# A nanobody against a DUF4145 domain-containing protein

The surface covered by this nanobody was a largely helical face of a DUF4145 domain-containing protein from Pirellulales. Acidic side chains lined one side of the patch and small or hydrophobic ones the other, with arginines at the margins.

Target sequence: MVTNATRYFWQKAVTCNARQMLHLAEASLERGSTIEAGCRLREAVRVWLEAECQYGQCAPKSCGKRSTRPSPRTLAFALRNAGHCSREKVDDIIDILRIGNDAAHLVAVRPELVLAAISLLHAYLDRSPYLIESTKGGRS

Starting nanobody: QVQLQESGGGLVQPGGSLRLSCAASGTDLDSHATGWYRQAPGKERELVASIFSSGNKFYAESVEGRFTISRDNVKNTLYLQMNSLKPEDTAMYYCRDDYNDSWGQGTQVTVSS

Residues are numbered sequentially along each chain, without an antibody numbering scheme. All structures and outcomes here were computed, so real binding may differ.

At the start, the binder's CDR2 loop stretched from target Asp91, Asp92 and Asp95 across to Ile99, Ala116 and Leu120. CDR1 also met Asp95, CDR3 met Arg98, and the framework reached Arg110, Glu112 and Leu113. Each variant was made from the parent, the best design at that point, and compared with it. All replacements were in the binder.

Variant 1. F58L shortened a CDR2 side chain whose aromatic ring had rested on target Ala116. Predicted binding was weaker, and the parent was kept. The leucine variant could not be placed reliably on the target, so its contacts are unknown. Both side chains are hydrophobic, which suggests that the position also required reach or breadth.

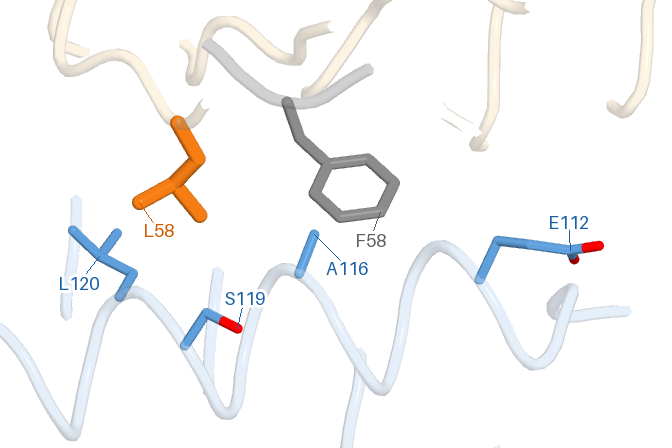
F58L near target Glu112, Ala116, Ser119 and Leu120, with the old side chain in gray, the new one in orange and target residues in blue. Each close-up shows one of several predicted models, with close polar atoms joined by dashes; only those that persist from model to model count as bonds in the text.

Variant 2. A33V added two methyl groups in CDR1, where alanine had touched target Asp95 and hydrogen-bonded to it through the backbone. This design was far superior by the score and became the parent. Valine preserved the backbone bond but showed no new contact, leaving the gain unexplained. A branched side chain may have steadied the loop or filled space beside the interface.

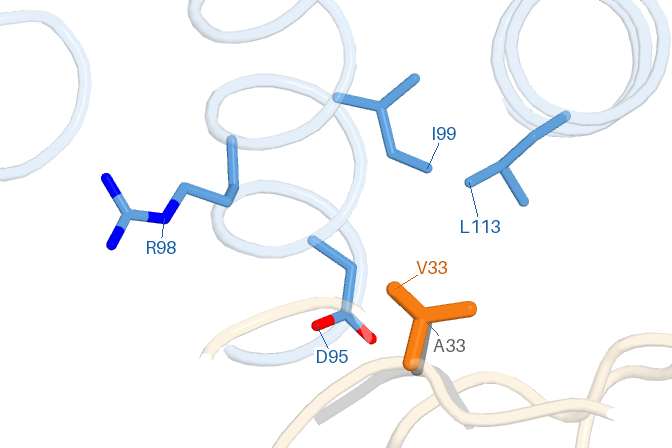
A33V with target Asp95, Arg98, Ile99 and Leu113.

Variant 3. F52I replaced a CDR2 ring that lay against target Asp95, Ile99, Ala116 and Leu120. Predicted binding became much weaker, and the replacement was dropped. No dependable arrangement of the complex emerged. Phenylalanine had bridged two helical stretches of the target, and the smaller isoleucine probably could not span them.

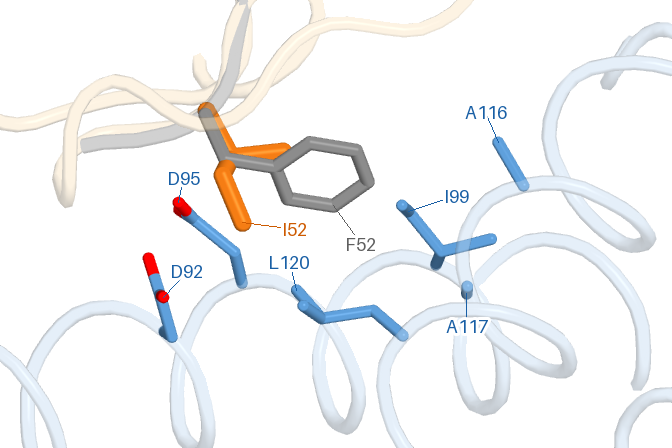
F52I, laid onto the parent's pose, with target Asp92, Asp95, Ile99, Ala116, Ala117 and Leu120.

Variant 4. Y99D put an acid in CDR3, where tyrosine had leaned on target Arg98 and made a backbone hydrogen bond to it. The result was inferior by the score and was set aside. Aspartate formed a salt bridge with Arg98 but lost both earlier interactions. An exposed charge pair competes with water, and was perhaps worth less than a large side chain lying along the arginine.

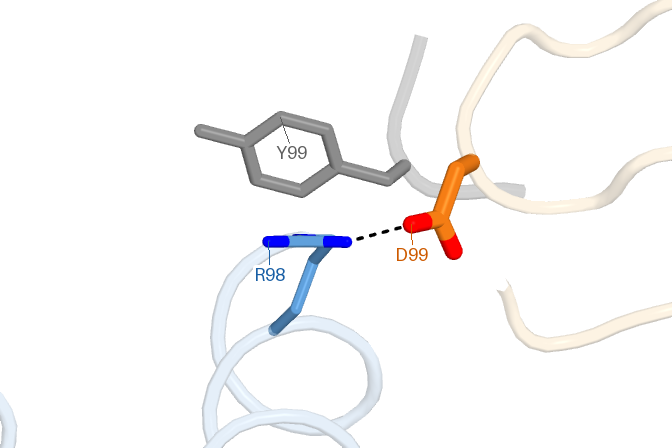
Y99D beside target Arg98.

Variant 5. H32N in CDR1 was combined with S50F and F58V in CDR2. Binder His32 had grazed target Asp95, Ser50 had grazed Leu113, and Phe58 had sat on Ala116. Together they gave much weaker predicted binding, so the parent stayed. The binder's placement was uncertain. Crowding at position 50 and lost reach at 58 were both plausible, but no single replacement could be blamed.

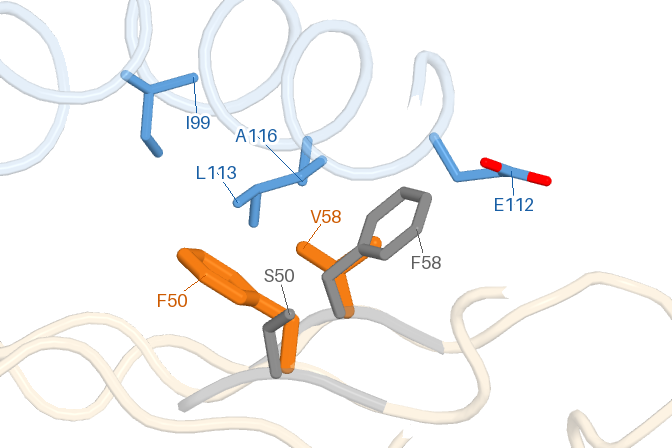
F58V and S50F, laid onto the parent's pose, with target Ile99, Glu112, Leu113 and Ala116.

Variant 6. R96I exchanged an arginine at the base of CDR3, only marginally in contact with target Ala108, for a branched hydrophobic residue. Predicted binding was weaker, and arginine was retained. Isoleucine made no consistent contact with the target. So small a change in contacts hardly explained the outcome, although arginine may have helped to support the loop.

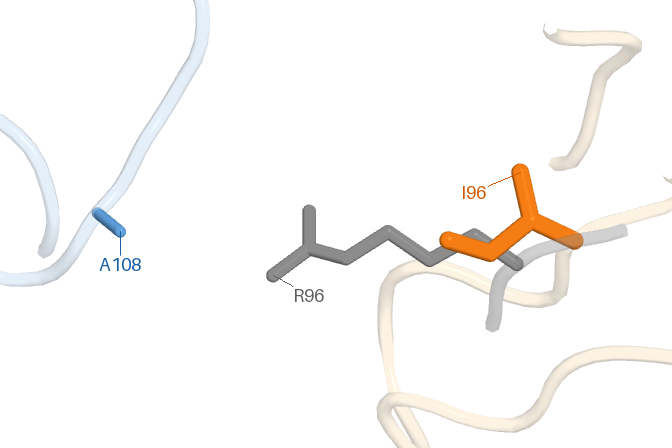
R96I near target Ala108.

Variant 7. F52T and S53A in CDR2 came with R96G in CDR3. Binder Phe52 had covered target Asp95, Ile99, Ala116 and Leu120. Ser53 had touched Asp91 and bonded to Asp95 through both backbone and side chain, while Arg96 had brushed Ala108. The combination proved far inferior by the score and was discarded. It yielded no trustworthy complex. Losing the ring could have sufficed, given variant 3, but the three effects were not separated.

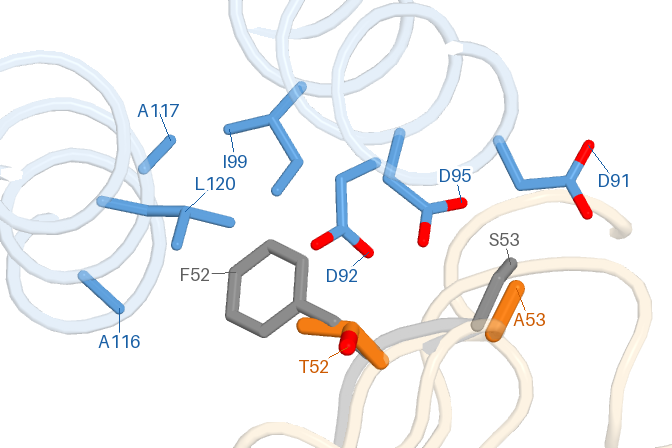
F52T and S53A, laid onto the parent's pose, with target Asp91, Asp92, Asp95, Ile99, Ala116, Ala117 and Leu120.

Variant 8. S54N enlarged a CDR2 serine that touched target Glu88 and hydrogen-bonded to Asp92 through its backbone and hydroxyl. Much weaker predicted binding followed, and serine stayed. The variant's position on the target was unresolved. Asparagine can also donate hydrogen bonds, so the likely difficulty was fitting a longer group while keeping the backbone close to Asp92.

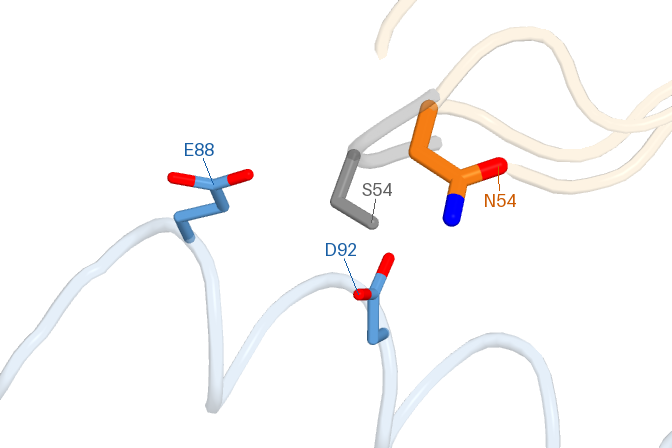
S54N with target Glu88 and Asp92.

Variant 9. S54Y placed an aromatic ring at the same site, where serine lay against target Glu88 and bonded to Asp92. By the score it was far inferior, and it was not carried forward. Again there was no reliable docking. Tyrosine has a hydroxyl, but holds it far from the backbone. Both replacements at this position thus pointed to a need for a small side chain.

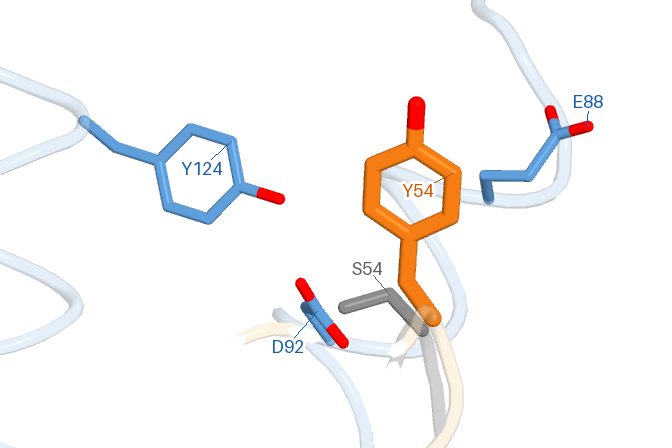
S54Y with target Glu88, Asp92 and Tyr124.

Variant 10. D30R, S53T and Y99R altered one residue in each CDR. Binder Asp30 had no regular partner, Ser53 engaged target Asp91 and Asp95, and Tyr99 engaged Arg98. Predicted binding was essentially unchanged, and the parent remained. Arg30 found no partner either, Thr53 kept serine's contacts, and Arg99 lay against target Arg98 despite their like charges. Binder Asp98 gained a salt bridge to that arginine but left Leu113, and binder Ser54 lost its backbone bond to Asp92. Gains and losses may have cancelled.

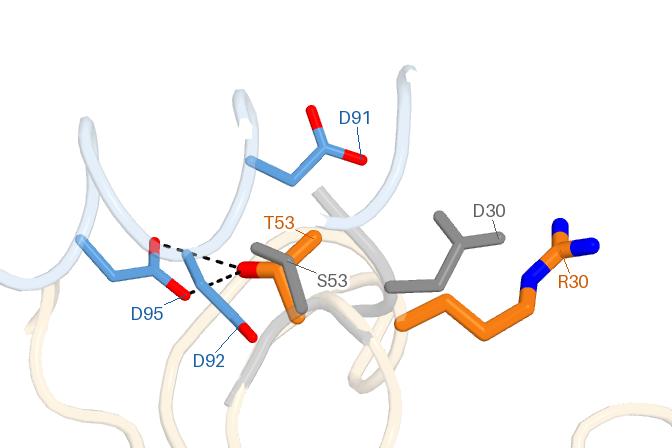
S53T and D30R with target Asp91, Asp92 and Asp95.

Variant 11. F58K substituted a long, flexible, positively charged side chain for the CDR2 ring on target Ala116. Predicted binding was stronger, making this the new parent. Lysine lay along Ala116, Ser119 and Leu120 and hydrogen-bonded to Ser119. Elsewhere, binder Arg96 gained a bond to the backbone of target Ala108. Lysine's carbon chain probably supplied nonpolar contact while carrying its amine to a polar partner.

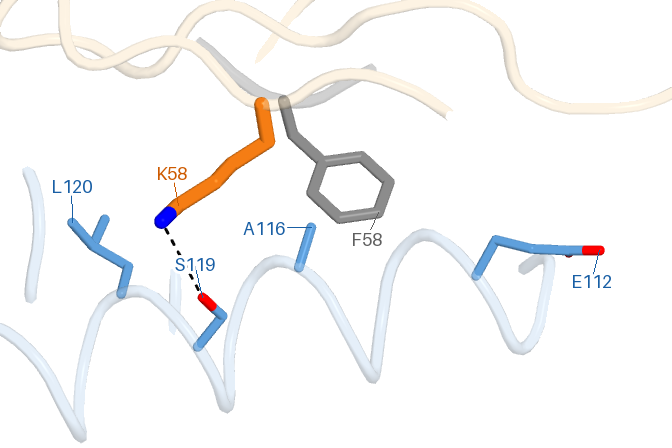
F58K with target Glu112, Ala116, Ser119 and Leu120.

Variant 12. N56R lengthened a CDR2 residue that had hydrogen-bonded to target Asp92 and rested against Leu120. The variant was far inferior by the score, so asparagine remained. Arginine only skimmed Leu120 and formed no salt bridge with Asp92. It apparently gave up both of asparagine's interactions without supplying a substitute, even with an opposite charge nearby.

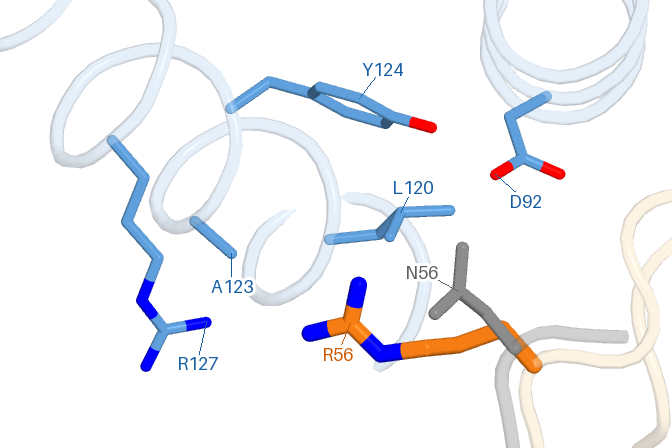
N56R with target Asp92, Leu120, Ala123, Tyr124 and Arg127.

Variant 13. D101R reversed the charge of a CDR3 residue that had no persistent contact with the target. With stronger predicted binding, this design took over as parent. Arginine formed a salt bridge with target Asp102 and touched Val107, although it also approached the positive Arg98. Binder Arg45 recovered a backbone bond to target Arg110. The added contacts presumably outweighed the repulsion.

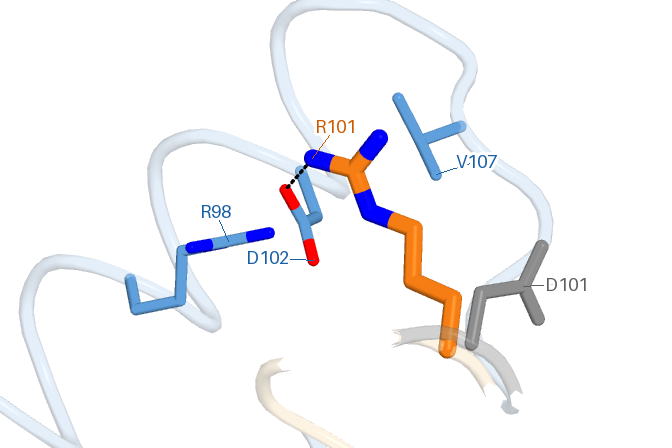
D101R with target Arg98, Asp102 and Val107.

Variant 14. K58L removed the lysine that ran along target Ala116, Ser119 and Leu120 and bonded to Ser119. Predicted binding was much weaker, and lysine was kept. Leucine reached only Ala116, and binder Val33 lost a contact it had by then acquired with target Ile99. As in variant 1, leucine seemed too short for this stretch of helix.

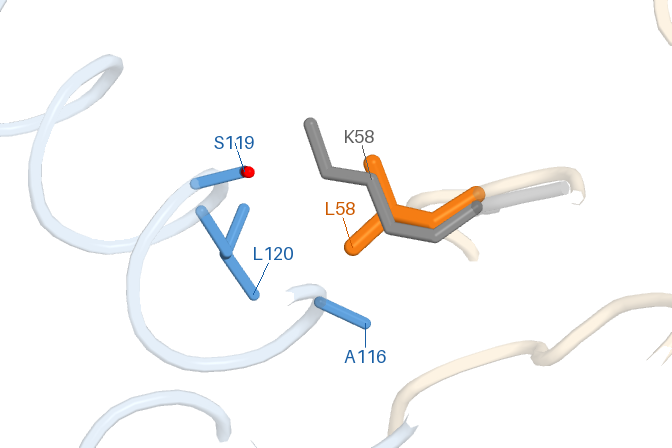
K58L with target Ala116, Ser119 and Leu120.

Variant 15. V33L in CDR1 was joined by D98S and R101D in CDR3. Binder Val33 had touched target Asp95 and Ile99, and binder Asp98 had touched Leu113. Arg101 had paired with Asp102, close to Val107 and Arg98. The set was far inferior by the score and went no further. No convincing complex was obtained. It undid the gain of variant 13 and may have crowded position 33, but the individual costs remained unknown.

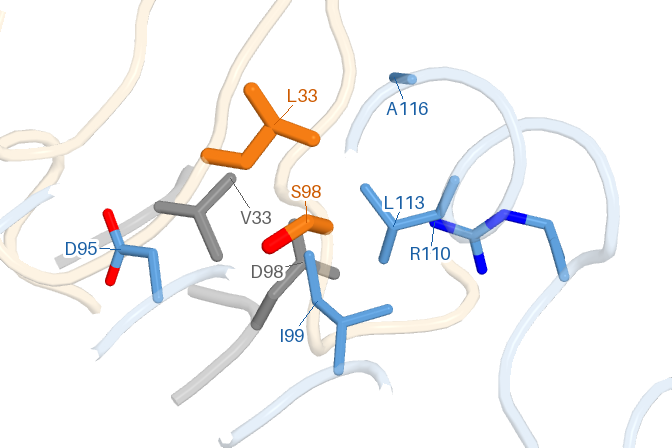
V33L and D98S with target Asp95, Ile99, Arg110, Leu113 and Ala116.

Variant 16. N56F and K58F placed two rings in CDR2, and R101D restored the CDR3 aspartate. Binder Asn56 had bonded to target Asp92 and Tyr124 and touched Leu120. Lys58 had covered Ala116, Ser119 and Leu120, while Arg101 had reached Asp102 and Val107 near Arg98. Predicted binding grew stronger, and all three were carried forward. Phe56 spread over Ser119, Leu120 and Ala123, and Phe58 over Leu115, Ala116 and Ser119, while Asp101 had no lasting contact. Binder Val33 left target Ile99, and Ser53 lost its bonds to Asp95. Broader coverage of the helix probably compensated. Because this design differed from the earlier parent, variant 2, only by N56F, that comparison supported a benefit from the new ring.

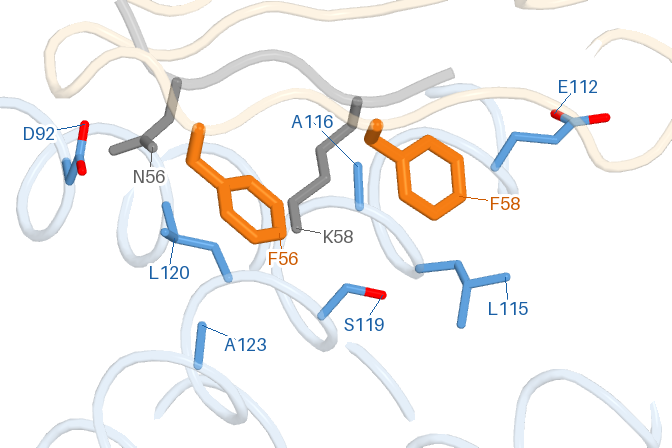
K58F and N56F with target Asp92, Glu112, Leu115, Ala116, Ser119, Leu120 and Ala123.

Variant 17. F56S put a small polar residue in place of the CDR2 ring covering target Ser119, Leu120 and Ala123. The outcome was much weaker predicted binding, and phenylalanine stayed. Serine made only glancing contact with Asp92 and Leu120. It seemed to offer neither the ring's coverage nor asparagine's hydrogen bonds.

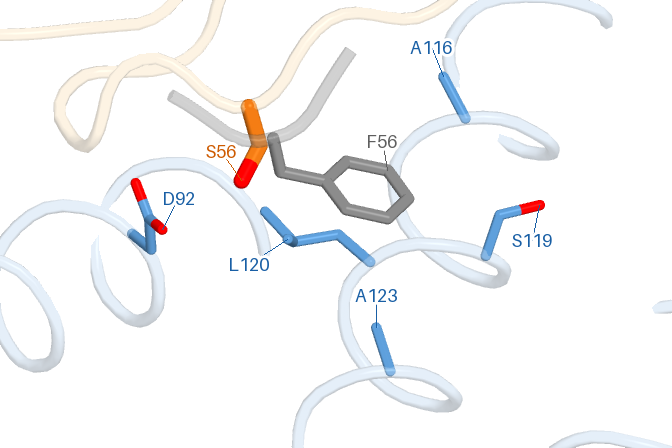
F56S with target Asp92, Ala116, Ser119, Leu120 and Ala123.

The best design overall was variant 16, which was far superior to the start by the score and had a confidently predicted interface. Positions 58 and 101 had returned to their original residues, leaving A33V and N56F as the only net replacements.

Final nanobody: QVQLQESGGGLVQPGGSLRLSCAASGTDLDSHVTGWYRQAPGKERELVASIFSSGFKFYAESVEGRFTISRDNVKNTLYLQMNSLKPEDTAMYYCRDDYNDSWGQGTQVTVSS

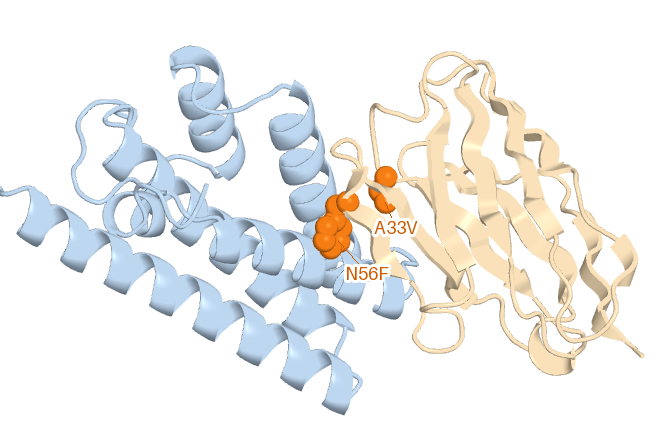
The whole final complex, with the target in pale blue, the binder in pale orange and side chains that differ from the start as orange spheres.

Taken together, the predictions favored a broad aromatic surface on CDR2. Binder Phe52 bridged target Asp95, Ile99, Ala116 and Leu120, while Phe56 and Phe58 covered the helical face from Leu115 to Ala123. Lysine also served at 58, and outperformed phenylalanine there when position 56 was asparagine.

Against the target's acidic cluster, the predictions favored compact residues: valine at 33 with its backbone bonded to Asp95, serine at 54 bonded to Asp92, and serine, or possibly threonine, at 53. In CDR3 they favored keeping Arg96 and a large side chain at 99 against target Arg98. Arginine at 101 helped in one parent but was absent from the best design. Around the edge of the final complex, binder Asp30 paired with target Arg87, binder Tyr37 and Glu44 met Arg110, and binder Leu47 rested on Glu112 and Leu113, although none of these was tested alone.

The predictions argued against isoleucine at 52, larger residues at 54, arginine or serine at 56, and leucine at 58. They also argued against trading close side-chain contact for an opposite charge, as at positions 56 and 99.